# Side-chain changes in a nanobody against a kinesin light chain

The starting design is a nanobody (VHH) modelled against a mostly helical face of a kinesin light chain from Prymnesiophyceae. The target sequence may represent just one domain.

Target: QLLQDKGDLTRAEALLGEALQGCRETLGDRDPKTLTSINNLSALLYAKGDLDGAEPLLREVVAGFRDTLGDGHPSTLSFIYGLASLLQEQGKLGEAIPLFREELEGCAARYGEEHKET

Starting design: QVQLQESGGGLVQTGGSLRLSCKASGRTSRLNVRAWSRQAPGKQREFVASIEVELGMTYYSGSVKGRFTVSRDNAKETVYLQMNDLKPEDSAVYYCAAARGMHLVLKDRLVDYWGRGTQVTVSS

Predicted structure:
Amino acid sequence: QLLQDKGDLTRAEALLGEALQGCRETLGDRDPKTLTSINNLSALLYAKGDLDGAEPLLREVVAGFRDTLGDGHPSTLSFIYGLASLLQEQGKLGEAIPLFREELEGCAARYGEEHKET
Amino acid sequence: QVQLQESGGGLVQTGGSLRLSCKASGRTSRLNVRAWSRQAPGKQREFVASIEVELGMTYYSGSVKGRFTVSRDNAKETVYLQMNDLKPEDSAVYYCAAARGMHLVLKDRLVDYWGRGTQVTVSS
């Protein structure tokens, strides 16, 4: 079971890497489908425990969505939370804390606008 | 507090179809990922499919890719799992999951909330 699980994840990683290469070549690095593919590969590496491999990919995703959706967009904030969580698991608290603060403040500002009448 | 309520499970013949629903209620504004996992008797719970609700990004496990489709209806706070070409090995309790962040390969430890599950039984 464990050996089969490792084989399944390795095959999945290869397939996601191939898909990502195709997206970059055909759609460009900032296209939502390319960013989705990068995120999927990062999430797989994270699930495998390869935090060092996942980090640069998730940083690229965050930068991409900041550029295309803006820093306050709910999806951008969710990606920032994901990156902060990964950094926290790596023990990089100095980098994680500002990102958690950004996500919290962004969600609070959005929540305040959504509920200012109430 | 967030509650996830699955529905749509049941008994179906091999080759048949079912559509599961998962309705979310409560403070869902930060729970951008929804997912389906399943657990057959005597086996570990396994990831099936996921969707990010703002952008519609999806991910499928290899065992269900091409047969299952996840979708969302944000106005109803509901996600769906359309299961086609069902096989006996798809029989399991299917759980809805919700999480913060954007990890579409959603391991159990990243799940913030679980539903109670709905049984799917595929007979030969």

All structures and effects on binding here are computed from a model of the interface, and none is measured. Residues are numbered sequentially along each chain, without an antibody numbering scheme.

Each of the binder's recognition loops reaches the target. In CDR1, Arg30 forms a salt bridge with target Glu103. In CDR2, Leu55 and Met57 cover a hydrophobic patch that includes target Phe65 and Phe79. CDR3 lies across target Tyr46 and Tyr81, and its Arg109 pairs with target Glu89.

Each mutant is made from, and compared with, the working design, meaning the best so far. Residues belong to the binder unless marked as the target's.

## Tyr59 to Ser, Arg100 to Phe

Are these changes likely to make the binder stickier toward the target?

Prediction: No, likely less sticky.

In the working design, Tyr59 rests against target Asn40 and Arg100 hydrogen-bonds to target Tyr81. Serine has less reach, and a phenylalanine side chain cannot make that bond. Either might matter, but the mutant has no reliable placement to inspect. The starting design stays.

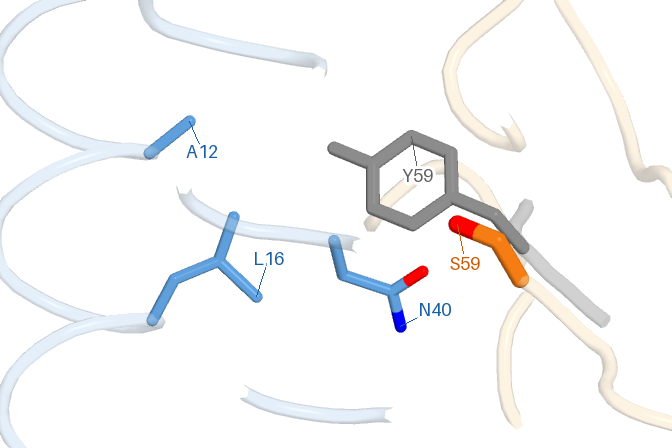
Tyr59 to Ser, with the old side chain in gray, the new one in orange, and target Ala12, Leu16 and Asn40 in blue. In every panel, a dashed line is a polar contact in that particular model; the discussion ignores those that don't recur across predictions.

## Arg30 to His, His103 to Asp

Does this pair favour or disfavour binding?

Prediction: It disfavours binding.

His30 loses the salt bridge to target Glu103 and finds no lasting partner. Arg100 takes up that glutamate but gives up its hydrogen bond to target Tyr81. Asp103 lies against target Ala43 and Tyr46, where a partly buried charge may be costly. Neither change is kept.

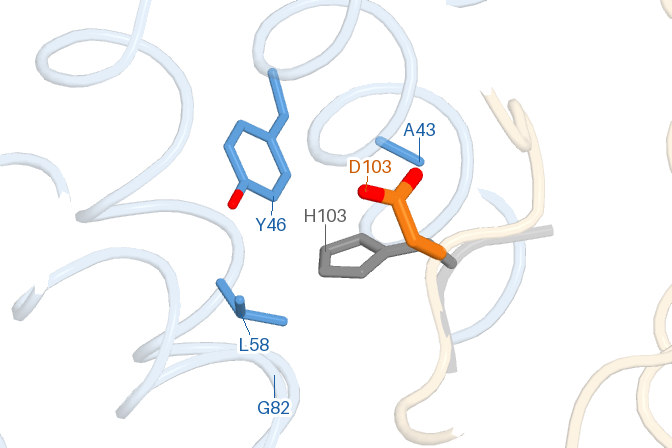
His103 to Asp, with target Ala43, Tyr46, Leu58 and Gly82.

## Tyr59 to Trp, Arg100 to Phe

Is this mutant a better binder, a worse binder, or equivalent?

Prediction: About equivalent.

The binder shifts, and Trp59 extends beyond target Asn40 to reach target Leu16 and Leu44. Phe100 still leans on target Tyr81, without the hydrogen bond. Only position 59 distinguishes this mutant from the first, so tryptophan fares better than serine in this setting, perhaps through its wider contact. The starting design remains.

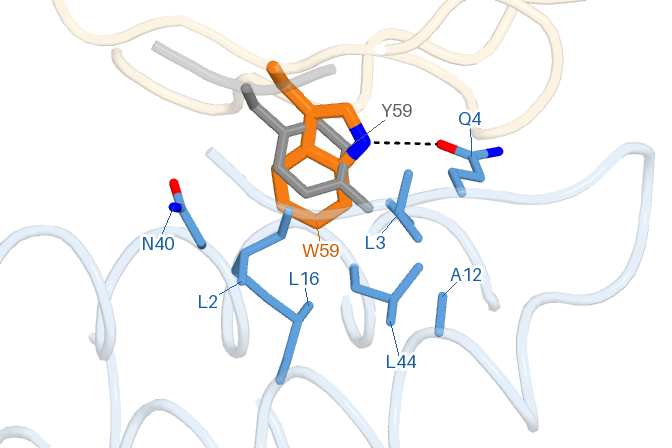
Tyr59 to Trp, with target residues including Leu16, Asn40 and Leu44.

## Ser29 to Asn, Tyr59 to Ala

A colleague thinks this mutant binds more poorly than the working design. Is that so?

Prediction: Yes, it is expected to bind more poorly.

Asn29 gains a backbone hydrogen bond to target Arg110, but Ala59 loses touch with target Asn40. The binder shifts, and CDR3 loses hydrogen bonds to target Asn39 and Ala47. As with serine, a small residue at position 59 may give too little support. The mutant is set aside.

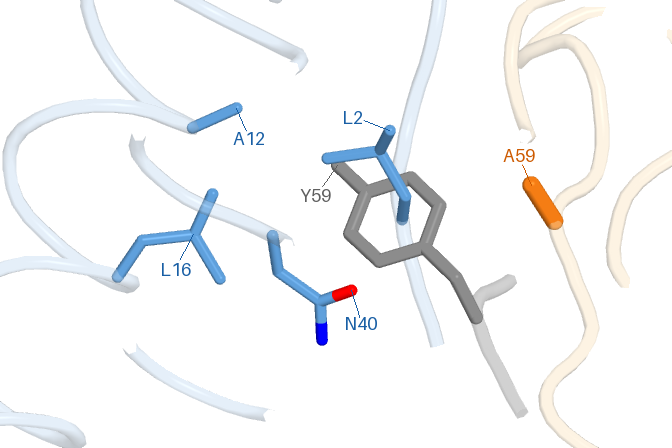
Tyr59 to Ala, with target Leu2, Ala12, Leu16 and Asn40.

## Leu55 to Glu, Leu110 to Arg

Is this pair likely to make the binder stickier?

Prediction: No, likely far less sticky.

Leu55 normally nestles against target Phe65, Leu69 and Ser75, and Leu110 against target Tyr46. The mutant cannot be placed with confidence. Its new charges would plausibly have to shed water against largely nonpolar surfaces, with little in return. Both leucines stay.

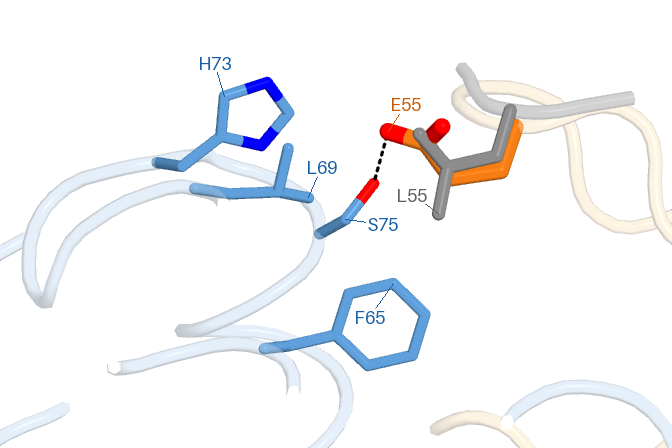
Leu55 to Glu, with target Phe65, Leu69, His73 and Ser75.

## Asn32 to Lys, Arg100 to Pro

Do these changes favour or disfavour binding?

Prediction: They disfavour binding.

The original side chains hydrogen-bond to target Ser78 and Tyr81, respectively. Lysine is longer than asparagine and charged, while proline removes arginine's reach and constrains the backbone. These are only possible causes, since the mutant's position on the target is uncertain. It is not kept.

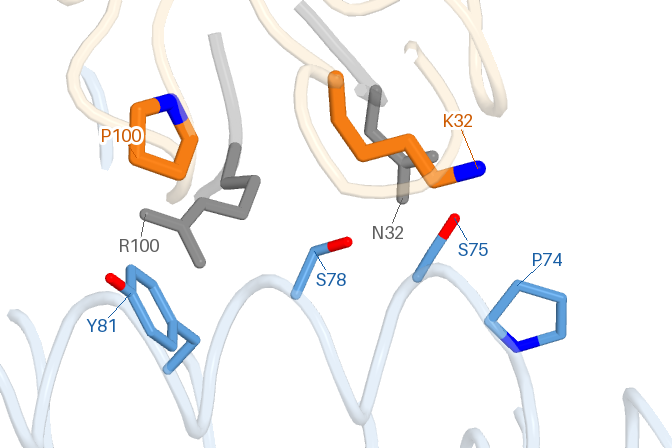
Asn32 to Lys and Arg100 to Pro, with target Pro74, Ser75, Ser78 and Tyr81.

## Met57 to His, Met102 to Lys

How does this mutant compare: better, worse, or equivalent?

Prediction: A much worse binder.

Both methionines touch target Phe79 in the working design. Their flexible, nonpolar side chains suit an aromatic ring, and polar or charged replacements probably suit it less. No dependable arrangement emerges for the mutant, and the methionines remain.

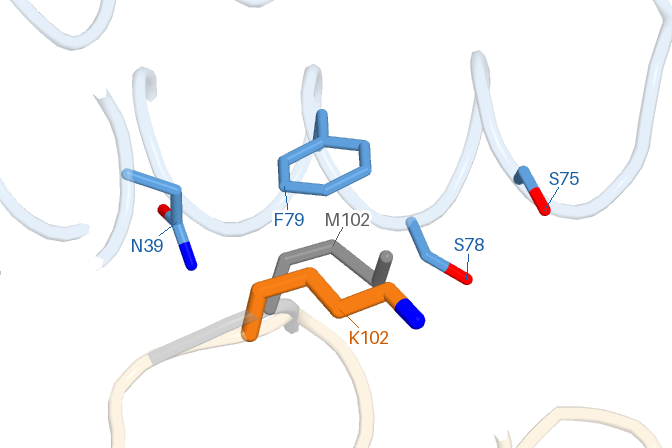
Met102 to Lys, with target Asn39, Ser75, Ser78 and Phe79.

## Glu52 to Asp, Lys107 to Arg

Is it true, as a colleague suspects, that this pair weakens binding?

Prediction: No, it is expected to bind more strongly.

Both changes preserve charge. The shorter Asp52 loses the hydrogen bond to target Ser75, while Arg107 keeps lysine's bond to the backbone of target Ala47, so their own contacts do not explain the gain. Closer packing elsewhere may help: Leu55 now meets target Phe79, Met102 meets target Ser75, and Val105 meets target Leu44. This mutant becomes the working design.

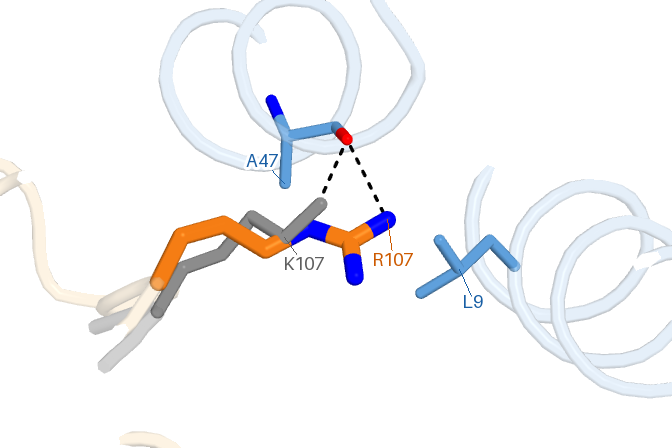
Lys107 to Arg, with target Leu9 and Ala47.

## Leu104 to Gly, Arg109 to Tyr

Are these changes likely to give a stickier binder?

Prediction: No, likely much less sticky.

Tyrosine cannot reproduce the salt bridge from Arg109 to target Glu89. Leu104 only grazes target Asn40 and Ala43, but glycine could loosen the loop. The mutant has no trustworthy placement, and either change could be responsible. Both are dropped.

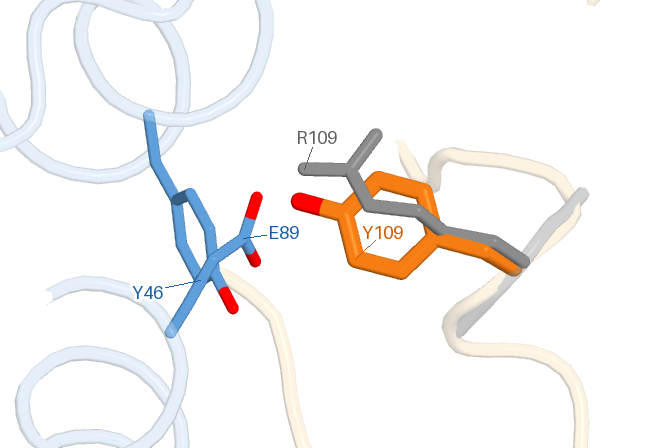
Arg109 to Tyr, with the mutant overlaid on the working design's pose, beside target Tyr46 and Glu89.

## Leu55 to Ile, Leu104 to Met

Is binding favoured or disfavoured by this pair?

Prediction: It is strongly favoured.

The binder shifts. Where Leu104 hardly reached the target, Met104 lies against target Tyr81, Gly82 and Ser85. Its unbranched chain may fit the space that glycine leaves on the helix. Ile55 stays against target Phe65 and Ser75 but leaves target Phe79.

Asn32 and Asp52 gain hydrogen bonds to target Ser75, while Met102 loses its backbone bond to target Asn39. The new methionine contacts are a plausible explanation, but neither change is tested alone. Both enter the working design.

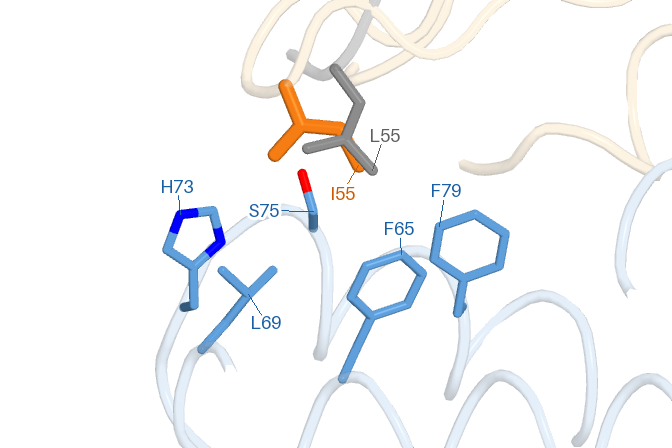
Leu55 to Ile, with target Phe65, Leu69, His73, Ser75 and Phe79.

## Glu54 to Asn, Arg100 to Pro

Does this pair give a better, worse, or equivalent binder?

Prediction: A far worse binder.

Glu54 rests on target Pro74, which Asn54 only brushes. Pro100 retains both the backbone hydrogen bond to target Ser78 and the contact with target Tyr81. The cost may lie farther off: Asn32 and Arg107 lose hydrogen bonds to target Ser75 and Tyr46, respectively, and Met104 leaves target Gly82. The working design stands.

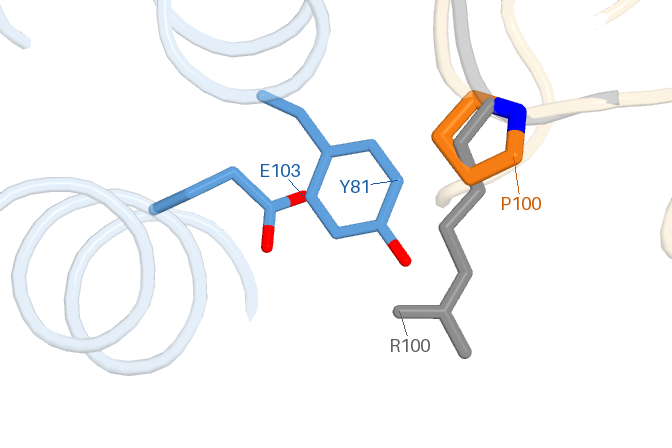
Arg100 to Pro, with target Tyr81 and Glu103.

## Thr58 to Val, Arg100 to Ile

A colleague expects poorer binding from this mutant. Does the model agree?

Prediction: Yes, binding is expected to be far poorer.

Thr58 only skims target Thr36 and Asn40, whereas Arg100 lies along target Tyr81. Branched, uncharged isoleucine may be a poor substitute there, although valine could also disturb CDR2. With the mutant's placement unresolved, contacts cannot settle the matter. Neither change is kept.

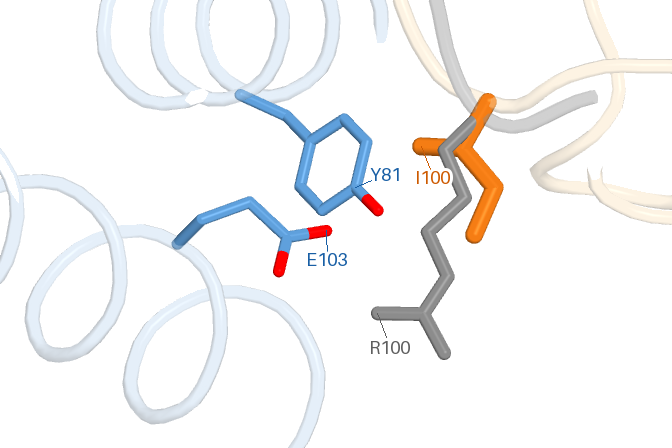
Arg100 to Ile, with target Tyr81 and Glu103.

## His103 to Leu, Met104 to Tyr

Is this mutant likely to be stickier toward the target?

Prediction: No, likely far less sticky.

His103 hydrogen-bonds to target Ser42 and sits among target Ala43, Tyr46 and Leu58. Leucine keeps only the alanine and tyrosine contacts. Tyr104 gains a hydrogen bond to target Ser85 but loses target Gly82, perhaps because a rigid ring follows the surface less closely. The mutant is set aside.

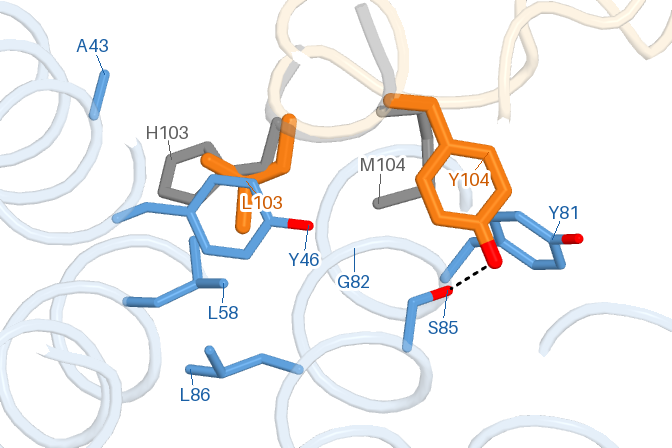
His103 to Leu and Met104 to Tyr, with target residues including Tyr46, Leu58, Tyr81, Gly82 and Ser85.

## Asn32 to His, Tyr59 to Phe

Does this combination favour or disfavour binding?

Prediction: It strongly disfavours binding.

Asn32 fits against target Pro74 and Ser78 while hydrogen-bonding to target Ser75, and histidine may crowd that spot. Phe59 retains the ring of a tyrosine that meets target Asn40 and Ala43, but lacks its hydroxyl. The modelled complex is too uncertain to show which matters. The working design is unchanged.

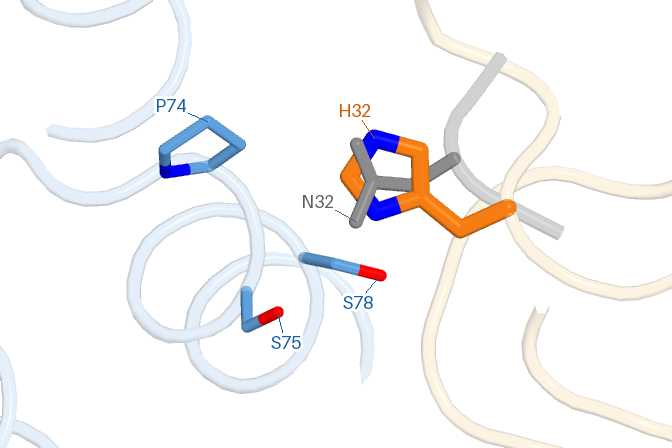
Asn32 to His, with target Pro74, Ser75 and Ser78.

## Asn32 to Arg, Met104 to Tyr

Is the resulting binder better, worse, or equivalent?

Prediction: Much worse.

Arginine may be too long for asparagine's place beside target Ser75, and tyrosine again replaces the methionine lying over target Gly82. No convincing complex forms in the model, so crowding remains an inference. Neither change carries forward.

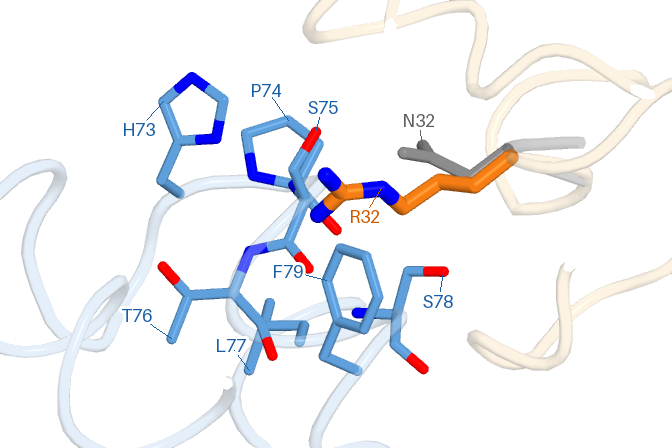
Asn32 to Arg, with the mutant overlaid on the working design's pose, beside target His73 through Phe79.

## Ile55 to Thr, Met102 to Leu

Does this mutant bind more poorly, as a colleague believes?

Prediction: Yes, it is expected to bind far more poorly.

Ile55 touches target Phe65, and Met102 touches target Phe79. Threonine would bring a hydroxyl to this hydrophobic patch, while branched leucine may adapt less well than methionine. The mutant cannot be reliably positioned to check either idea, and it is not kept.

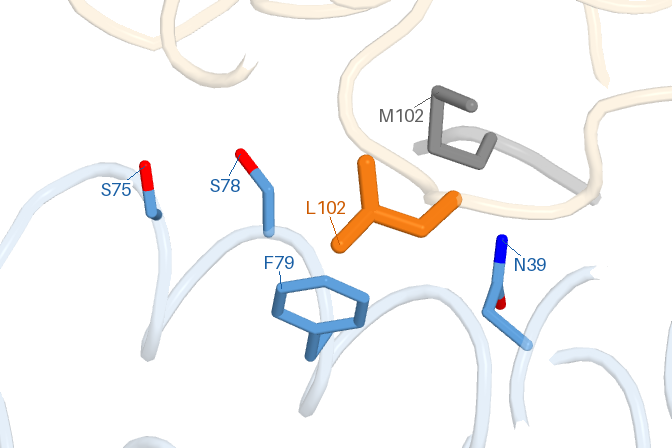
Met102 to Leu, with target Asn39, Ser75, Ser78 and Phe79.

## The final design

The best design carries Glu52 to Asp, Leu55 to Ile, Leu104 to Met and Lys107 to Arg. It is predicted to bind far better than the start, with a confidently modelled interface.

Final sequence: QVQLQESGGGLVQTGGSLRLSCKASGRTSRLNVRAWSRQAPGKQREFVASIDVEIGMTYYSGSVKGRFTVSRDNAKETVYLQMNDLKPEDSAVYYCAAARGMHMVLRDRLVDYWGRGTQVTVSS

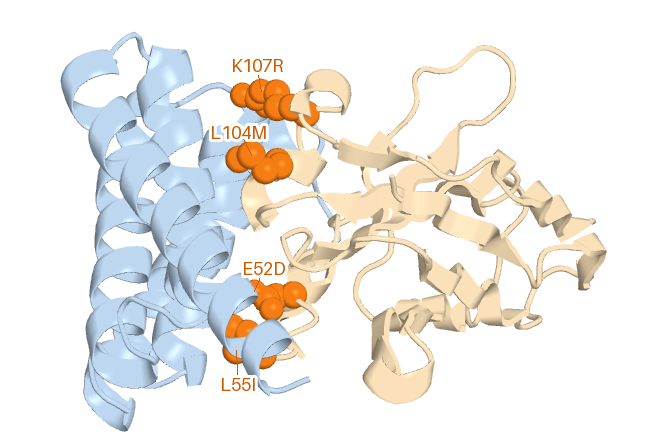
The whole final complex, with the target in pale blue, the binder in pale orange, and side chains that differ from the start as orange spheres.

## What this target wants from a binder

Because the changes come in pairs, preferences at single positions are largely inferred.

The predictions favour nonpolar side chains on target Phe65 and Phe79, supplied by Ile55, Met57 and Met102, and a flexible Met104 across target Tyr81, Gly82 and Ser85. They favour compact polar partners for the target's serines: Asn32 and Asp52 for target Ser75, and His103 for target Ser42.

Positive side chains complement the target's acids, with Arg30 at target Glu103, and Arg107 and Arg109 at target Glu89. Arg100 covers target Tyr81, and phenylalanine is tolerated there alongside Trp59 in the starting design. Position 59 appears to prefer tyrosine or tryptophan.

The predictions argue against charge or polarity on the hydrophobic patch, small residues at position 59, larger ones at 32, proline or isoleucine at 100, and glycine or tyrosine at 104. They also favour leaving the salt bridges and the His103 hydrogen bond intact.